# Tuning a minibinder against an Imm-5-like protein

The target is an Imm-5-like domain-containing protein from the Terrabacteria group.

Target sequence: MDLYFGELGAAFLETKKEDRTMDMNQFSLVKHDPEILKLLATTEHKAAAQWALDCLNRVLPVFEGKYPDEKIPMHAVQILKDWMNDKIPMWEARKYCWTVLKLARELEPQDKASCQIVRAASHCLATCHVPTHSEGTAMYAISAIQHLNREKSKADTIARMESERQWQMKRLLELREKSVSNAPVHP

Starting binder: QTREELLEKLEKELDKFFEMLEKKKKKGSSSHPNDGDPDNVKFSEKEWKRFNSLFDALDEYLFQ

The two are predicted to dock like this:
Amino acid sequence: MDLYFGELGAAFLETKKEDRTMDMNQFSLVKHDPEILKLLATTEHKAAAQWALDCLNRVLPVFEGKYPDEKIPMHAVQILKDWMNDKIPMWEARKYCWTVLKLARELEPQDKASCQIVRAASHCLATCHVPTHSEGTAMYAISAIQHLNREKSKADTIARMESERQWQMKRLLELREKSVSNAPVHP
Amino acid sequence: QTREELLEKLEKELDKFFEMLEKKKKKGSSSHPNDGDPDNVKFSEKEWKRFNSLFDALDEYLFQ
């Protein structure tokens, strides 16, 4: 019996609880969006994966421009696509999330925006296992935008983050409609 | 440091999980030529939930 998983999770939640007592008037990295979670509960798994890819691709080019030799996020994208095309099983795809997370850890002290983009890539790949990880991709993409716009006014930064959330929601709804409309209409 | 100790424990548990996954793959491969058969390498839903919770906890803690 491994009692440490539950206790370690609880310890991290207690630490995160302390962080949450700070001013949380802006987007929270741990806040779950009930509207998105409700939509994802009835979204086809591979549509949620495509949504995660689309959200990631809004910010991934910034990372690729800054670190053109770092291929880990691109590999994560390709591995997810391979899973979506039935080339590899979920557990093979999910393994690479650890490599992606280690890169984000290395970036965090020196480049928080790029760290958030790589976190978005990790959650994007994790969507192969649990569809609600796609919400994590969406949230970390917005967090990357926040960090990329720290030199701008608070109001302008918030407006950019809200605009991206609106795009993300519109895209999820579009992908849900595409999933339904792909049903055959002729024999 | 308590933070570093928790991180080391989480990393060790993730390494144990991947070690178990590799052992299950090895047994499945030696029994069948079907490389893509997911039924040969499965963890229980409970084991995968524990992995996902640990991964999410590590992610949240690393990037405060």

Every structure and binding outcome here comes from computational prediction, not measurement.

## Helix 1 and its neighbor

What does Leu10→Phe + Leu54→Val do to the starting binder? Leu10, in helix 1, rests against the target's Leu8 and Phe12, while Leu54, in helix 2, meets target Phe5.

Result: The mutant ranks lower, with no reliable placement on the target. Enlarging one side chain while shrinking another may upset the packing, but neither swap can be singled out.

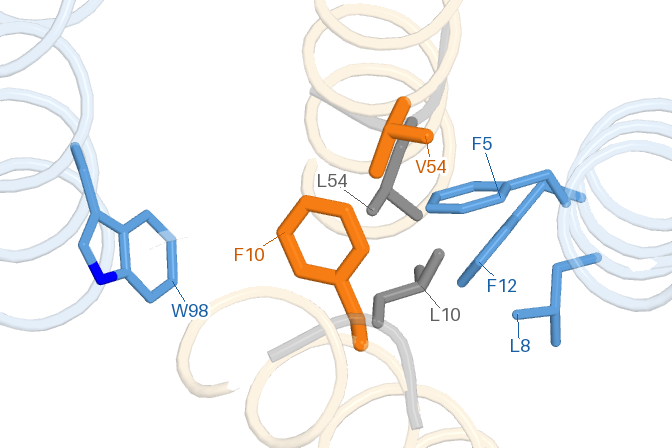
Leu10→Phe + Leu54→Val overlaid near target Phe5, Leu8 and Phe12, with old side chains gray, new ones orange and target residues blue. Dashes in these pictures mark polar contacts in a single prediction; the description keeps to bonds found in a majority of the models.

How does Glu22→Gln fare? The binder's Glu22, in helix 1, forms a salt bridge with target Lys95.

Result: Predicted binding is weaker, and the docking becomes uncertain. Glutamine keeps the size but drops the charge, so the attraction to Lys95 probably matters.

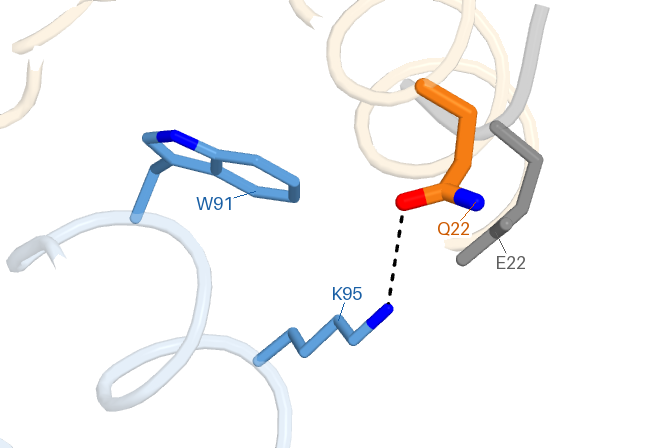
Glu22→Gln beside target Trp91 and Lys95.

What about Leu10→Ile + Phe18→Val? Leu10 contacts target Leu8 and Phe12, and Phe18, further along helix 1, lies against target Lys95 and Trp98.

Result: The modelled interface improves, and this mutant becomes the current lead. Ile10 has no consistent target contact, and Val18 only grazes Lys95 and Trp98. The binder's Trp48 picks up target Arg94, while its Ala57 loosens from Phe12. Less bulk may let the helices settle better, though the swaps share the credit.

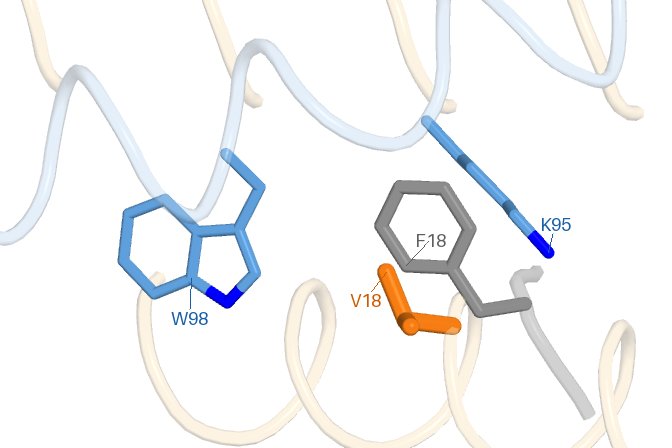
Phe18→Val beside target Lys95 and Trp98.

## The end of helix 2 and the loop

How does the binder respond to Leu62→Phe + Phe63→Tyr? In the current lead, these helix 2 residues touch target Arg105 and Arg119, respectively.

Result: This pair ranks lower. The binder repositions, with Phe62 against target Leu101 and Arg105. Tyr63 meets Leu101, Arg119 and His123 and hydrogen-bonds to Ser122. The added contacts do not explain the decline.

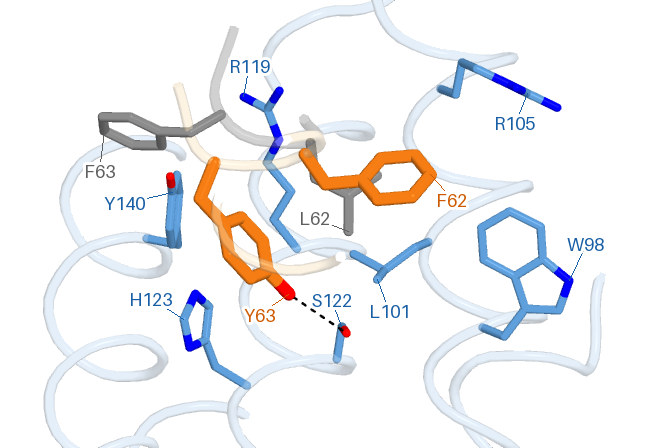
Leu62→Phe + Phe63→Tyr near target Leu101, Arg105, Arg119 and Ser122, with the earlier binder superimposed.

What follows from Pro38→Val + Asp59→Glu? Pro38, in the binder's loop, brushes target Trp91. Asp59, in helix 2, forms salt bridges with target Lys31 and Arg119 and hydrogen bonds with His123 and Tyr140.

Result: Predicted binding is much weaker, and no dependable arrangement emerges. Losing proline could loosen the loop, and the longer acid could strain the polar network.

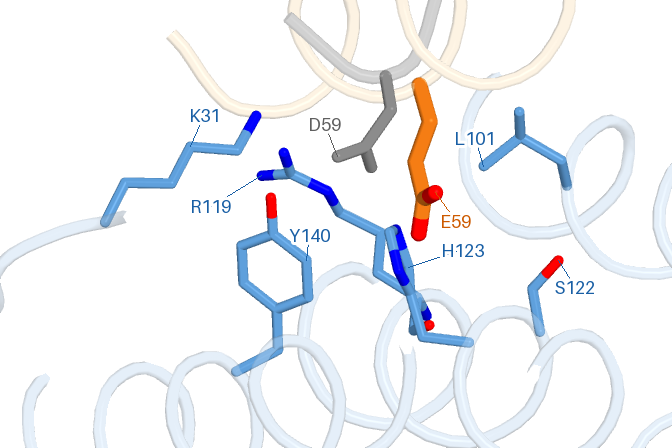
Asp59→Glu overlaid near target Lys31, Arg119, His123 and Tyr140.

And Asp59→Glu alone? This extends the acid that links those same target residues by one carbon.

Result: The modelled interface deteriorates. Glu59 keeps the Arg119 salt bridge and the bonds to His123 and Tyr140, but loses the Lys31 bridge and a backbone hydrogen bond with Arg119. The binder's Phe55 also leaves target His133. Aspartate's shorter reach seems to fit better, and the milder decline suggests Val38 added to the previous mutant's trouble.

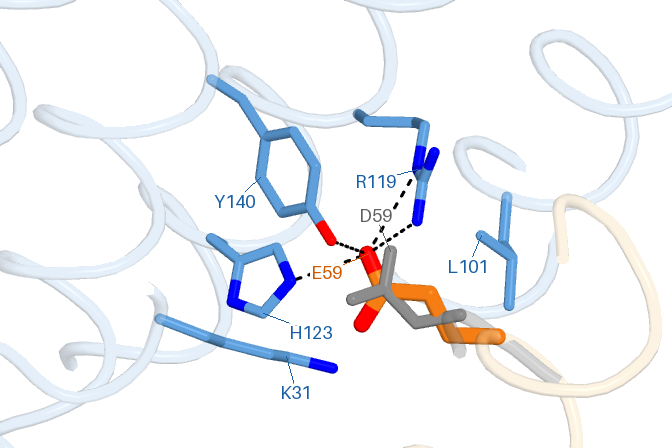
Asp59→Glu among target Lys31, Arg119, His123 and Tyr140.

## The middle of helix 2

What happens with Phe55→Lys? The binder's ring sits in a pocket lined by target Cys97, Leu101, Ser122, His123 and His133.

Result: The mutant ranks far lower and cannot be placed with confidence. A flexible, charged chain is probably a poor substitute for a broad ring in this partly nonpolar pocket.

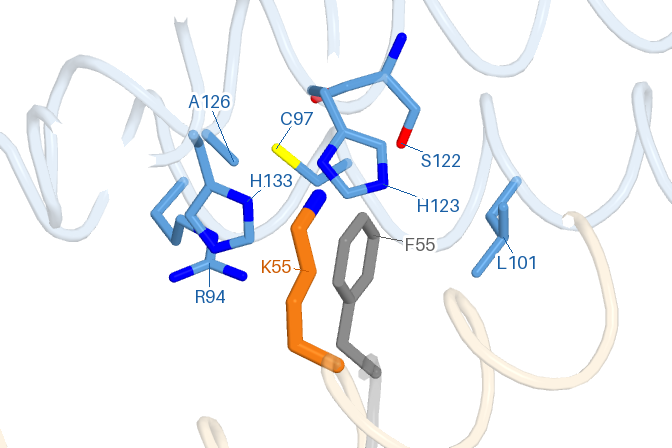
Phe55→Lys overlaid near target Cys97, Leu101, His123 and His133.

Where does Leu58→Phe take the design? One turn along the helix, Leu58 leans on target Trp98 and Leu101.

Result: Predicted binding is much stronger, making this the current lead. Phe58 keeps both partners and reaches target Arg105. The binder settles into a new position, and its Asn52 now nestles against target Arg94. The larger ring likely covers this hydrophobic patch more fully.

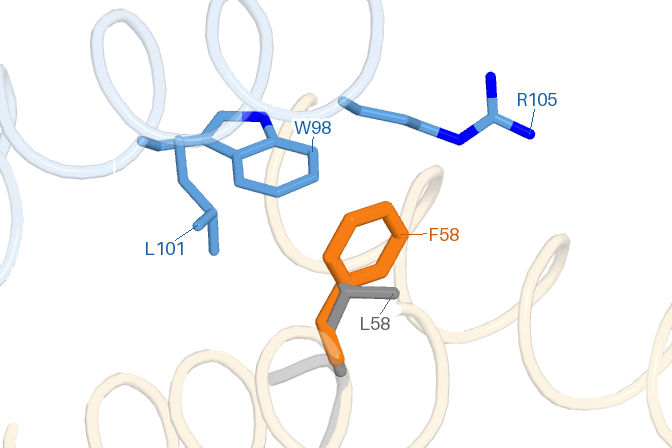
Leu58→Phe beside target Trp98, Leu101 and Arg105, with the earlier binder superimposed.

What is the effect of Phe55→His + Phe63→Gly? Phe55 occupies its pocket, while the binder's Phe63 now contacts target Ala104, Arg105, Glu108, Cys115 and Arg119.

Result: The modelled interface deteriorates sharply, leaving the binding mode unresolved. Histidine is smaller and more polar, and glycine removes a side chain altogether. Either could be responsible.

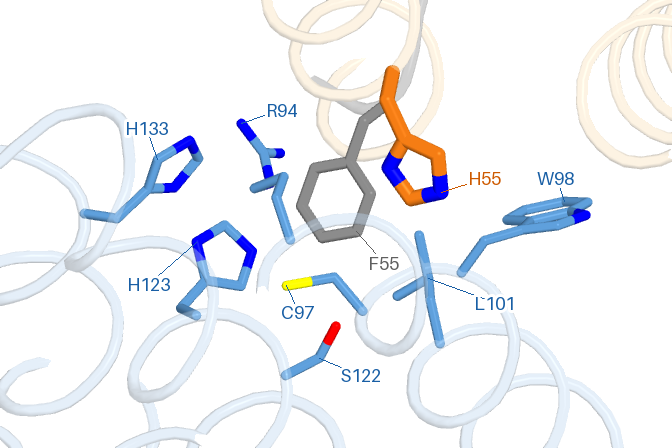
Phe55→His overlaid near target Cys97, Leu101, His123 and His133.

How about Leu54→Phe? In the current lead, Leu54 makes no lasting contact with the target.

Result: This swap is expected to reduce affinity greatly, and no convincing complex forms in the prediction. Target contacts offer no explanation, though the ring might disturb the binder's own packing.

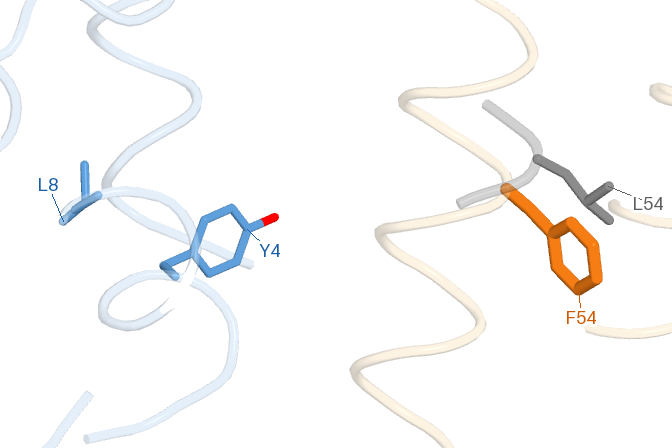
Leu54→Phe near target Tyr4 and Leu8.

## Around the rim and the pocket

What does Leu62→Phe do without a second swap? Near the binder's C-terminus, Leu62 touches target Arg105.

Result: The mutant ranks higher and takes over as the current lead. Phe62 keeps Arg105 and adds target Glu108, plausibly because a flat ring covers more of these long side chains. The earlier pairing with Tyr63 lacked Phe58, so its decline cannot be pinned on tyrosine alone.

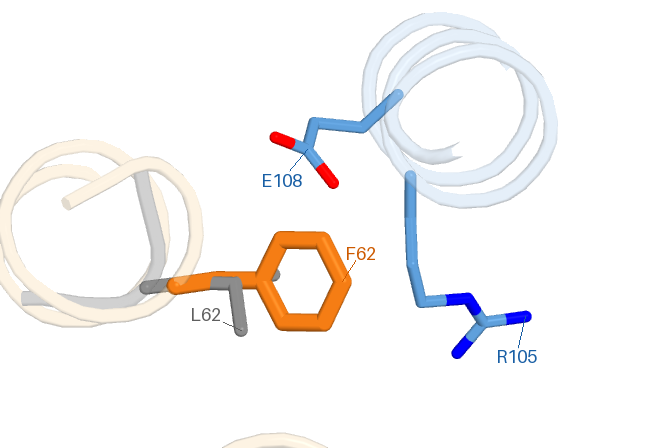
Leu62→Phe beside target Arg105 and Glu108.

What comes of Ala57→Leu? This small helix 2 residue only skims target Phe12.

Result: Predicted binding is far weaker. Leu57 finds no stable partner on the target, and the binder moves. Its Phe17, Trp48 and Phe51 gain contacts with target Phe5, His129 and Trp98, respectively. However, its Glu11 and Leu14 leave Trp98, and Glu11 loses its salt bridge to Arg105. The extra bulk may push helix 1 out of place.

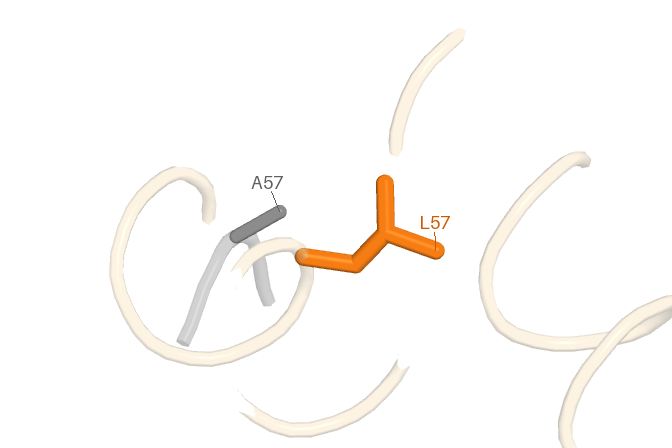
Ala57→Leu with the earlier binder superimposed and no target residue close enough to draw.

How does Asp35→Glu compare? Asp35 lies in the binder's loop, without a regular target contact.

Result: The ranking is essentially unchanged, and the current lead stays. Glu35 also stays clear of the target, so its extra length probably matters little.

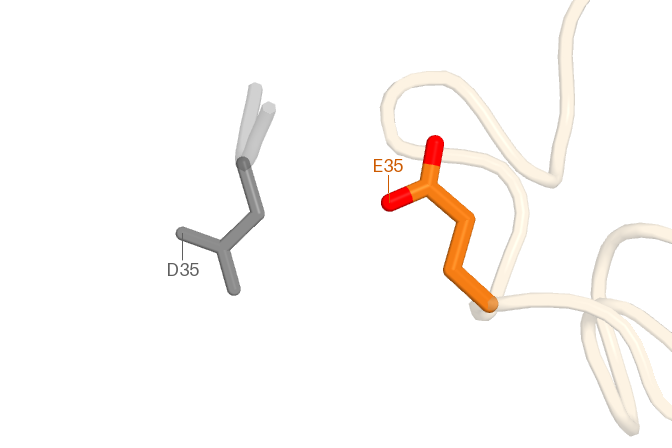
Asp35→Glu with the earlier binder superimposed and no target residue within drawing range.

What happens with Glu11→Tyr + Ala57→Gln? Glu11, in helix 1, rests on target Trp98 and pairs with Arg105, while Ala57 lightly touches Phe12.

Result: The mutant ranks much lower, without a trustworthy docked structure. Tyrosine cannot form the salt bridge, and glutamine again enlarges position 57. Both are plausible causes.

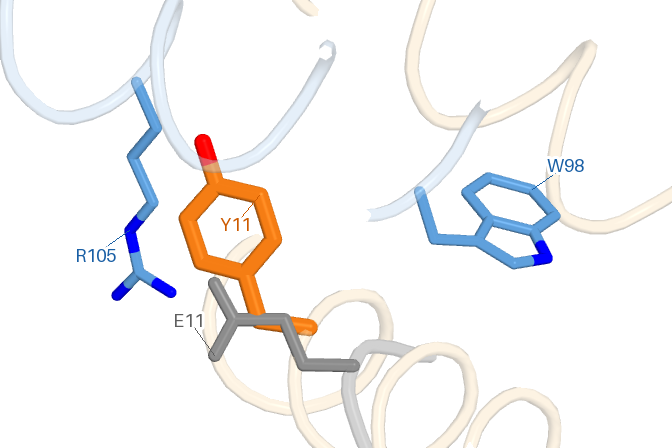
Glu11→Tyr beside target Trp98 and Arg105.

What does Phe55→Tyr change? It adds a hydroxyl to the binder ring that sits among target Cys97, Leu101, Ser122, His123 and His133.

Result: Predicted binding is about the same, so the current lead keeps phenylalanine. Tyr55 retains most of the packing and hydrogen-bonds to Ser122 and the His123 backbone, but the binder's Asp59 packs less against target Leu101 and Tyr140. These gains and losses may cancel.

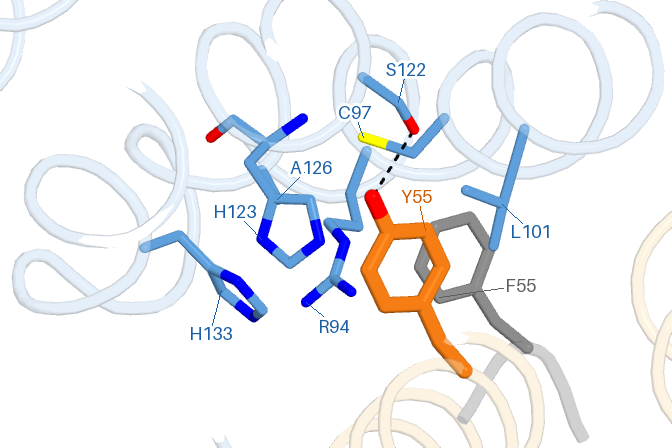
Phe55→Tyr among target Cys97, Leu101, Ser122, His123 and His133.

## What the target wants

The best design carries Leu10→Ile + Phe18→Val + Leu58→Phe + Leu62→Phe. It ranks far above the starting binder, and its interface is predicted with confidence.

Final binder: QTREELLEKIEKELDKFVEMLEKKKKKGSSSHPNDGDPDNVKFSEKEWKRFNSLFDAFDEYFFQ

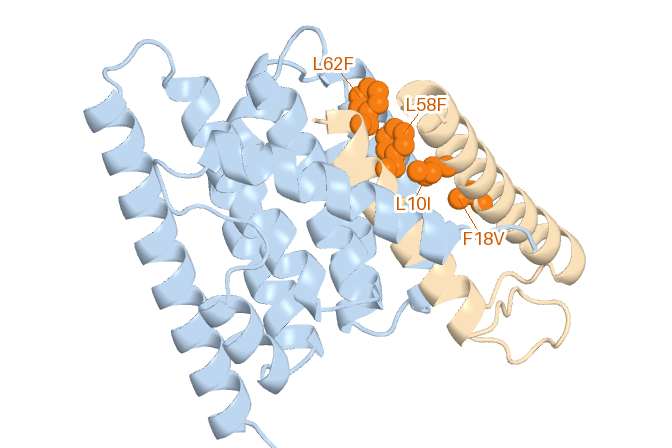
The final complex, with the target pale blue, the binder pale orange and side chains that differ from the start as orange spheres.

The predictions favor aromatic rings along the binder's helix 2. Phe58, over target Trp98, Leu101 and Arg105, gives the largest gain of any single swap, and Phe62 extends the coverage to Glu108. Position 55 accepts phenylalanine or tyrosine in the pocket by Cys97 and His123. Phe63 is best retained, although it was only changed alongside other swaps.

They also favor well-placed acids: the short Asp59 for target Arg119, His123 and Tyr140, Glu22 for Lys95 and, less certainly, Glu11 for Arg105. In helix 1, Ile10 and Val18 are favored as a pair.

The predictions argue against lysine at binder position 55, a longer acid at 59, losing the charge at 22, and extra bulk at 54 or 57. Larger side chains appear to help where there is target surface to cover, and can be costly at positions that hardly reach it.